The target is the Cd(II)/Pb(II)-responsive transcriptional regulator from Synechococcaceae, and the binder is a 71-residue minibinder that presents two helices to it.

Target sequence: MQIGELARATGVKIETIRYYEREHLLPVPQRTDGNYRLYSLQHVEQLRFIRFCRSLDMSLEEVRVLIGARDAPAGSCRTVNALLDEKMAEVDARVDELRQLQHQLRNLRGLCPQSDEVKTCGILVELTRSARSNKAQI
Starting binder sequence: SEFRERANALLLRQMRKMLGRMRQALARGNPEFFQYYQRVFERAAEAYEGDSPELREIKRQFAEIVRAAAQ

Predicted starting complex, target first:
Amino acid sequence: MQIGELARATGVKIETIRYYEREHLLPVPQRTDGNYRLYSLQHVEQLRFIRFCRSLDMSLEEVRVLIGARDAPAGSCRTVNALLDEKMAEVDARVDELRQLQHQLRNLRGLCPQSDEVKTCGILVELTRSARSNKAQI
Amino acid sequence: SEFRERANALLLRQMRKMLGRMRQALARGNPEFFQYYQRVFERAAEAYEGDSPELREIKRQFAEIVRAAAQ
Repeated sequence: MQIGELARATGVKIETIRYYEREHLLPVPQRTDGNYRLYSLQHVEQLRFIRFCRSLDMSLEEVRVLIGARDAPAGSCRTVNALLDEKMAEVDARVDELRQLQHQLRNLRGLCPQSDEVKTCGILVELTRSARSNKAQI
Repeated sequence: SEFRERANALLLRQMRKMLGRMRQALARGNPEFFQYYQRVFERAAEAYEGDSPELREIKRQFAEIVRAAAQ
């Protein structure tokens, strides 16, 4: 099939397919008379695998390791399990960071619980003070 | 093999990330997250095949932070 049909069959944009070719994540396609790339079911299956792994927030480096593990003999399970465990830990770390941000925003909101008639907003005072204290952390 | 080299490189990156997470958890006084990241580090180290100067150094740093957490 040509690249347009491959894109439709997999839901992957043509420019993304070309990018994966440059990154050597796809089999080299055959060519018709040297003019057009001829893609196969193997390309469909590989694109579907890459798309699924990417939907789990995996990097292309992680996808390369998973492709290698899928194609390798026995003994790759430890590597795949370690990859997934690390991915879960990074997701859990991100959830914790968001919870800390939520806590900070709730604390800031608590500095001005009353009417907007206050002379100086305690939230703005605390934001100014905290920005000065965190000057190197941007 | 090429697969093993790529896998080992990824595992080293994972171990470095987990050390950073362990340091953060220790600084925050969060033993549950510290132990979680410690176990993830250990699984990555078990999956690493062979030896290298990079592996030995990162294991040294791991041992240091585990000792610090015990104090």

Every structure here is modeled and every effect on binding is an estimate from those models; none of it has been tested at the bench.

The starting design sits mostly against target helices. Near the start of binder helix 1, F3 rests on target V65, G68 and A69, while L10 covers E61, E62, V65 and L83. Further along, the helix turns basic against an acidic stretch of the target: R13 pairs with E61, R21 with E90 and E97, and R28 with D96. Binder helix 2 adds Y36 and Y37 over A89, V40 against E86 and A89, and R43 in a salt bridge with D85. A47 lies against target R78. One contact looks awkward: binder R6 lies along target R64, two like charges side by side. This design is the first template, and each round is compared with the template of the moment.

Round 1 makes the change R21E, in the middle of helix 1. The arginine forms salt bridges with target E90 and E97 and lies against A93. Predicted affinity falls sharply, and the template stays. The model no longer settles on a dependable placement, so no new contacts can be read. The likely reason is charge: a glutamate here faces two target glutamates and would repel them.

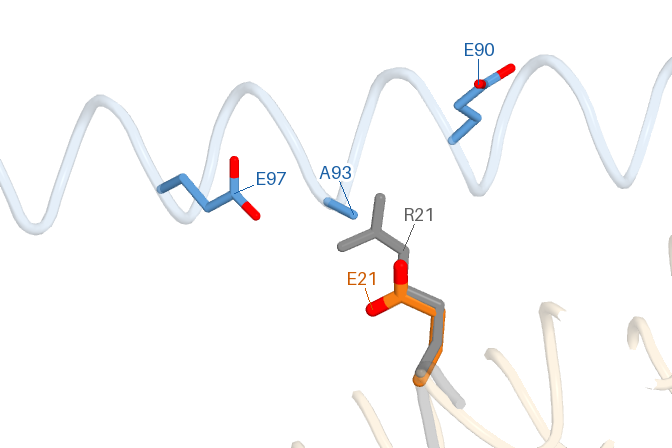
Close-up of R21E, with the old side chain gray, the new one orange, and target residues E90, A93 and E97 blue. Dashes in these pictures mark polar contacts in a single prediction; only those that persist from model to model count as bonds in the text.

Round 2 joins two changes, F3E+R43N. F3 covers target V65, G68 and A69; R43, on helix 2, holds a salt bridge with D85. With both in place, predicted affinity falls, and the template is kept. The placement is too uncertain to give contacts. Losing a greasy ring and a positive charge probably both hurt, but this round can't divide the blame.

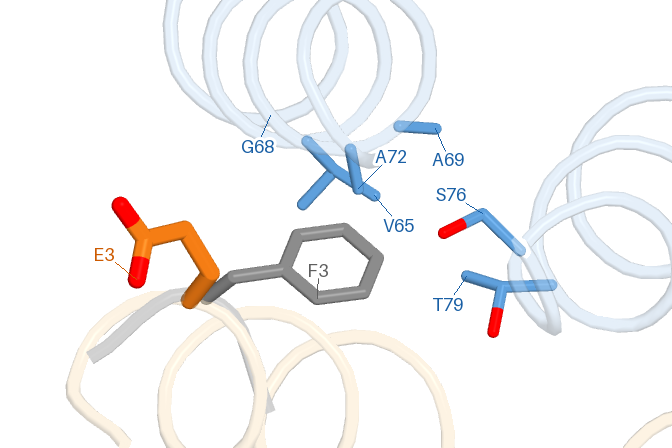
Close-up of F3E, with target residues V65, G68, A69, A72, S76 and T79 drawn.

Round 3 is L11M+P31T. On helix 1, L11 only grazes target A82; P31, at the start of helix 2, has no lasting contact with the target. Predicted affinity rises, so L11M+P31T becomes the template. M11 now rests properly on A82, T31 still touches nothing on the target, and F33 gains contact with D92. The longer methionine may account for the contact with A82, though the two changes aren't separated.

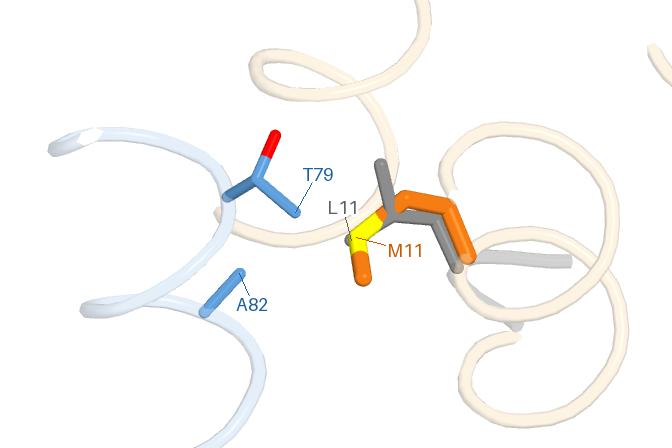
Close-up of L11M, with target residues T79 and A82 drawn.

Round 4 returns to the third position with F3N. In the present template F3 covers target V65, G68, A69 and S76. Predicted affinity falls, and the change is dropped. N3 makes a hydrogen bond to the backbone of V65 and touches G68, and K17 gains a salt bridge with E90, but R21 loses E97 and A93. A small polar side chain probably can't replace the hydrophobic cover of the phenylalanine.

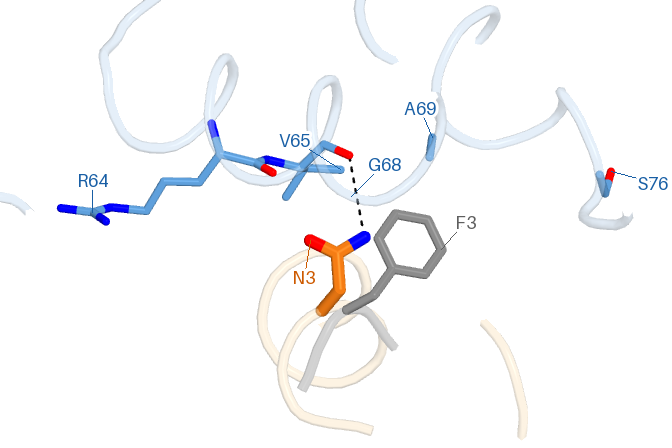
Close-up of F3N, with target residues R64, V65, G68, A69 and S76 drawn.

In round 5 the change is R13N, on helix 1. In this template the arginine touches target E61 only lightly. Even so, predicted affinity falls, and R13 stays. N13 has no lasting contact with the target, and F33 loses D92. Asparagine carries no charge, so the likely cost is the attraction to E61.

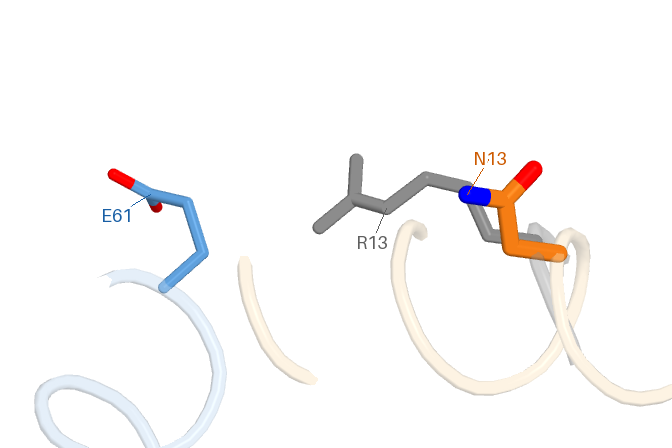
Close-up of R13N, with target residue E61 drawn.

Round 6 tries L10Y. The leucine sits against target E62, V65 and L83. The result is a fall in predicted affinity, with the template unchanged. Y10 itself looks well placed: it touches E61, E62, V65 and L83 and adds a hydrogen bond to E62. Elsewhere, though, K17 loses its salt bridge with E86, R21 loses the one with E97, and F33 lets go of D92. Those lost charge pairs may outweigh the local gain.

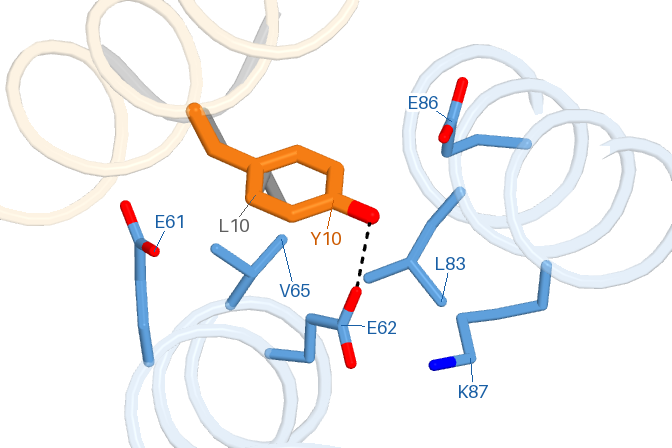
Close-up of L10Y, with target residues E61, E62, V65, L83, E86 and K87 drawn.

Round 7 moves to helix 2 with A47M. The small alanine rests against target R78. Predicted affinity drops steeply, and A47 remains in the template. No reliable placement comes out of the model, so the contacts can't say why. Methionine is much bulkier than alanine, and crowding is a reasonable guess, no more.

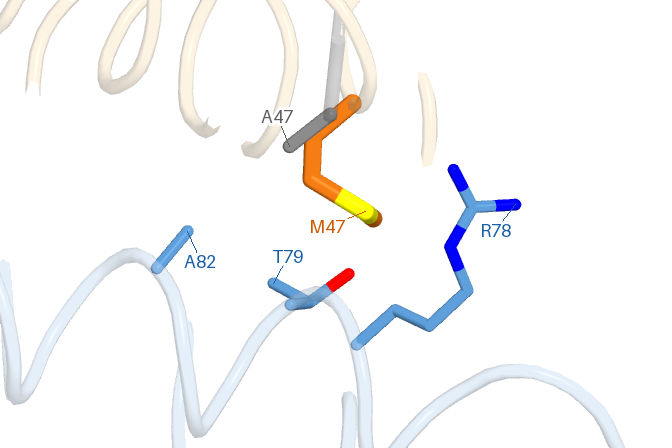
Close-up of A47M, with target residues R78, T79 and A82 drawn.

Round 8 is F3R, which puts a long, positively charged side chain where F3 covers target V65, G68, A69 and S76. Predicted affinity falls again, and the template holds. R3 keeps only G68, and F33 loses its contact with D92. As with glutamate and asparagine, a polar side chain seems a poor match for this largely nonpolar patch.

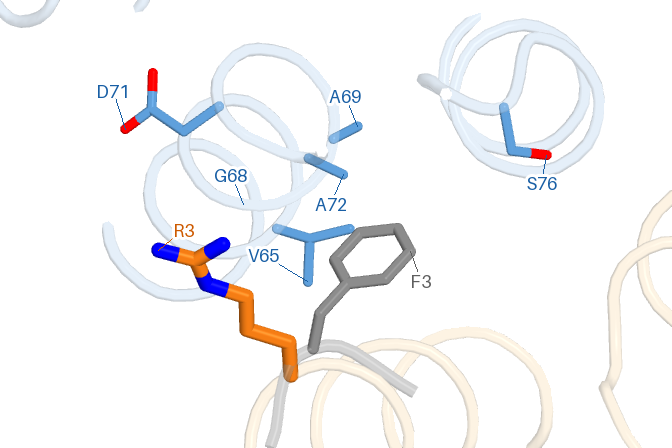
Close-up of F3R, with target residues V65, G68, A69, D71, A72 and S76 drawn.

Round 9 pairs A7L+F33R. On helix 1, A7 lightly touches target V65 and T79; on helix 2, F33 rests against D92 and D96. The pair brings a large fall in predicted affinity and isn't carried forward. The model gives no trustworthy placement. An arginine close to two aspartates might have looked favorable on charge alone, so the result has no clear explanation, and either change could be responsible.

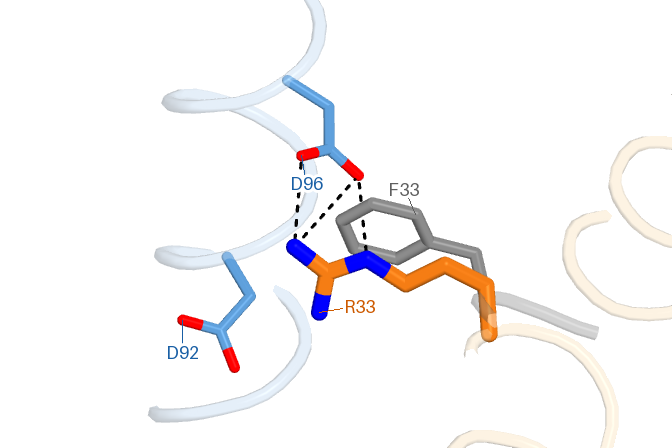
Close-up of F33R, with target residues D92 and D96 drawn.

Round 10 makes the change R28F, near the end of helix 1. The arginine makes only light contact with target D96 and Q100. Predicted affinity falls sharply, and R28 is kept. The placement is lost, so nothing can be read about what F28 touches. Phenylalanine has no charge to offer D96, which may be part of the cost.

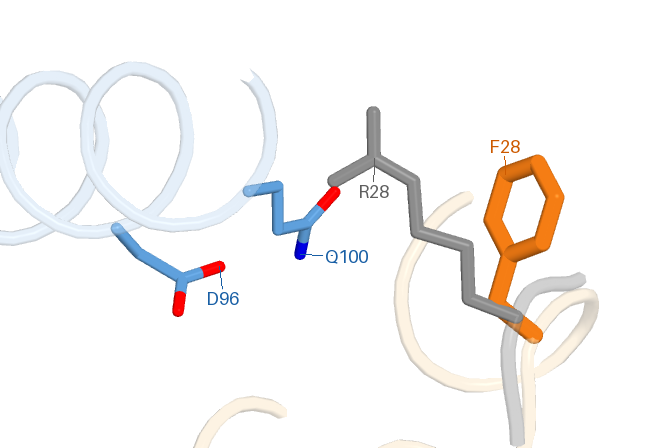
Close-up of R28F, with target residues D96 and Q100 drawn.

Round 11 is R6P. R6 is the residue lying along target R64 despite their like charges. Removing that clash of charges doesn't help: predicted affinity falls, and the template stands. P6 merely brushes V65. Proline fits poorly inside a helix, so any electrostatic relief was probably outweighed by strain in helix 1 and the lost contact with R64.

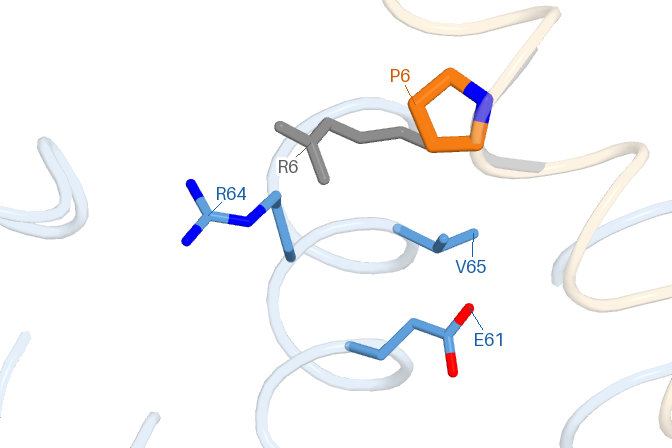
Close-up of R6P, with target residues E61, R64 and V65 drawn.

Round 12 combines Q14E+R43Y. Q14, on helix 1, sits against target E86; R43, on helix 2, forms a salt bridge with D85. Predicted affinity falls sharply, and neither change is kept. No dependable placement remains. Charge is the likely theme, since one change adds a negative side chain beside a target glutamate and the other removes a positive one from an aspartate, but their shares are unknown.

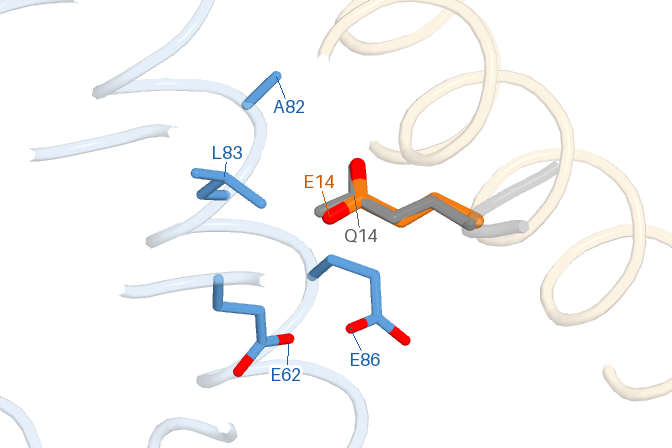
Close-up of Q14E, with target residues E62, A82, L83 and E86 drawn.

Round 13 is F3L+A7K. F3 covers target V65, G68, A69 and S76, and its neighbor A7 lightly touches V65 and T79. Together they cause a steep fall in predicted affinity, and the template is unchanged. The model finds no settled placement. Leucine is still hydrophobic, though smaller and without a ring, while lysine brings a charge to a tight, mostly nonpolar spot. The lysine may be the heavier burden, but the round doesn't show it.

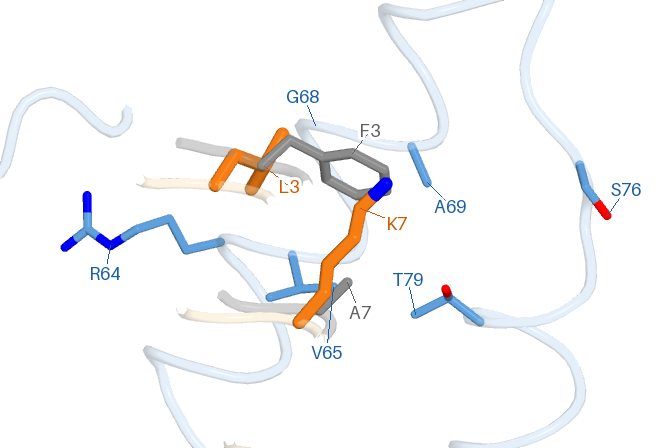
Close-up of F3L+A7K, with target residues R64, V65, G68, A69, S76 and T79 drawn.

Round 14 makes the change Y37F on helix 2, which removes a single hydroxyl group. The tyrosine rests on target A89. Predicted affinity rises, and Y37F joins the template. F37 keeps A89 and adds A93. A purely hydrophobic ring probably suits these two alanines better than one carrying a polar group.

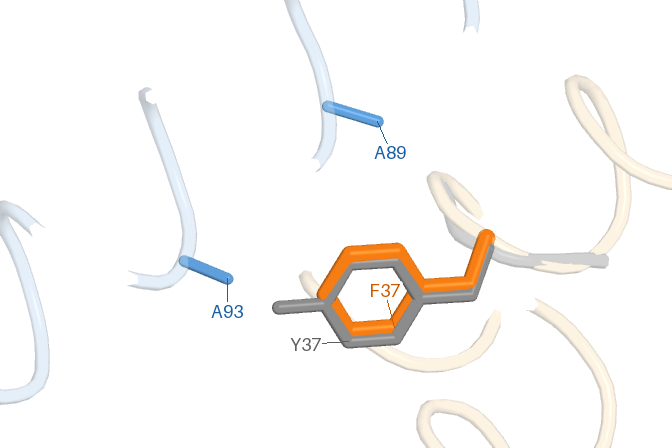
Close-up of Y37F, with target residues A89 and A93 drawn.

Round 15 is L19A, on helix 1, at a residue with no lasting contact with the target. Predicted affinity stays about level, and the template keeps L19. A19 doesn't reach the target either, which fits the flat result.

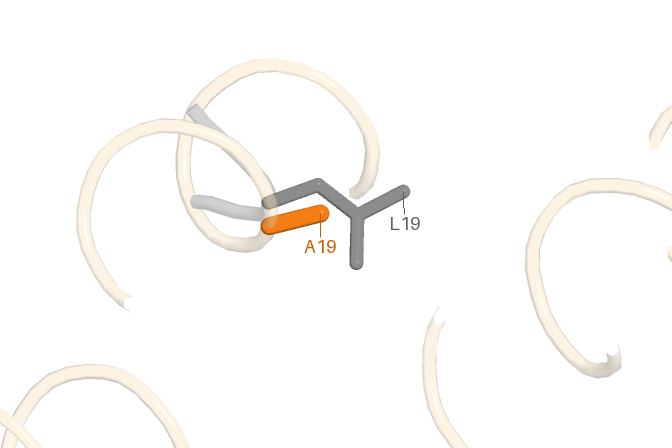
Close-up of L19A, where no target residue is close enough to be drawn.

Round 16 repeats F3R, now in a template that carries F37. F3 still covers target V65, G68, A69 and S76. Predicted affinity falls, as it did before, and F3 stays. R3 holds only G68; R13 gains a salt bridge with E61, but that doesn't make up the difference. The loss of hydrophobic cover again seems the likeliest cause.

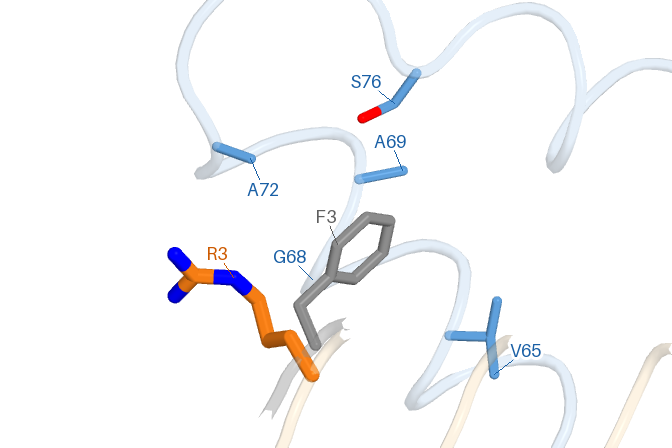
Close-up of F3R in the later template, with target residues V65, G68, A69, A72 and S76 drawn.

Round 17 joins M11L+Q14Y, both on helix 1. M11 rests on target A82, and Q14 on E86. Predicted affinity rises, and both changes are carried forward. L11 now only skims T79 and A82, while Y14 touches E62, L83 and E86 and forms a hydrogen bond to E62. R13 regains its salt bridge with E61, V40 reaches D85, and L10 gives up L83. Tyrosine's larger ring and hydroxyl plausibly explain its wider contact, but the pair was never split.

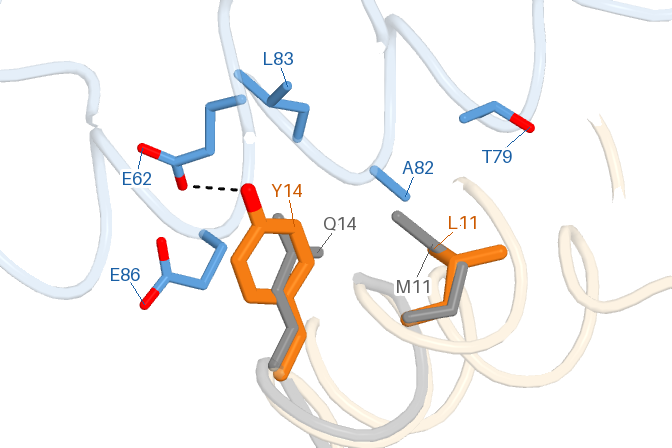
Close-up of M11L+Q14Y, with target residues E62, T79, A82, L83 and E86 drawn.

The best design overall is the one from round 17, with a predicted affinity far above the start. It differs from the starting design by Q14Y, P31T and Y37F; position 11 is leucine again.

Final binder sequence: SEFRERANALLLRYMRKMLGRMRQALARGNTEFFQYFQRVFERAAEAYEGDSPELREIKRQFAEIVRAAAQ

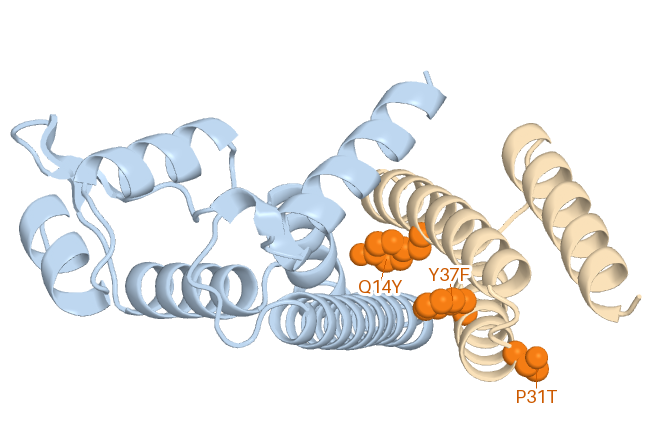
The whole final complex, with the target pale blue, the binder pale orange, and the side chains that differ from the start shown as orange spheres.

What does this target want from a binder? The predictions favor a large hydrophobic residue at position 3, over target V65, G68, A69 and S76: glutamate, asparagine and arginine all did worse there, though the glutamate came with a second change. They favor phenylalanine at 37, against A89 and A93. Across the acidic stretch they favor positive charge, most clearly R21 facing E90 and E97, with R13 near E61 and R28 near D96 in support. R43 opposite D85 fits the same pattern, but it was only ever changed alongside another residue. Tyrosine at 14 looks promising beside E62, L83 and E86, with the same caution. L10 and A47 are best left alone on present evidence, as a larger side chain lowered the prediction at each. The things to avoid are acidic residues facing the target's glutamates, polar side chains on the patch under F3, and proline at position 6.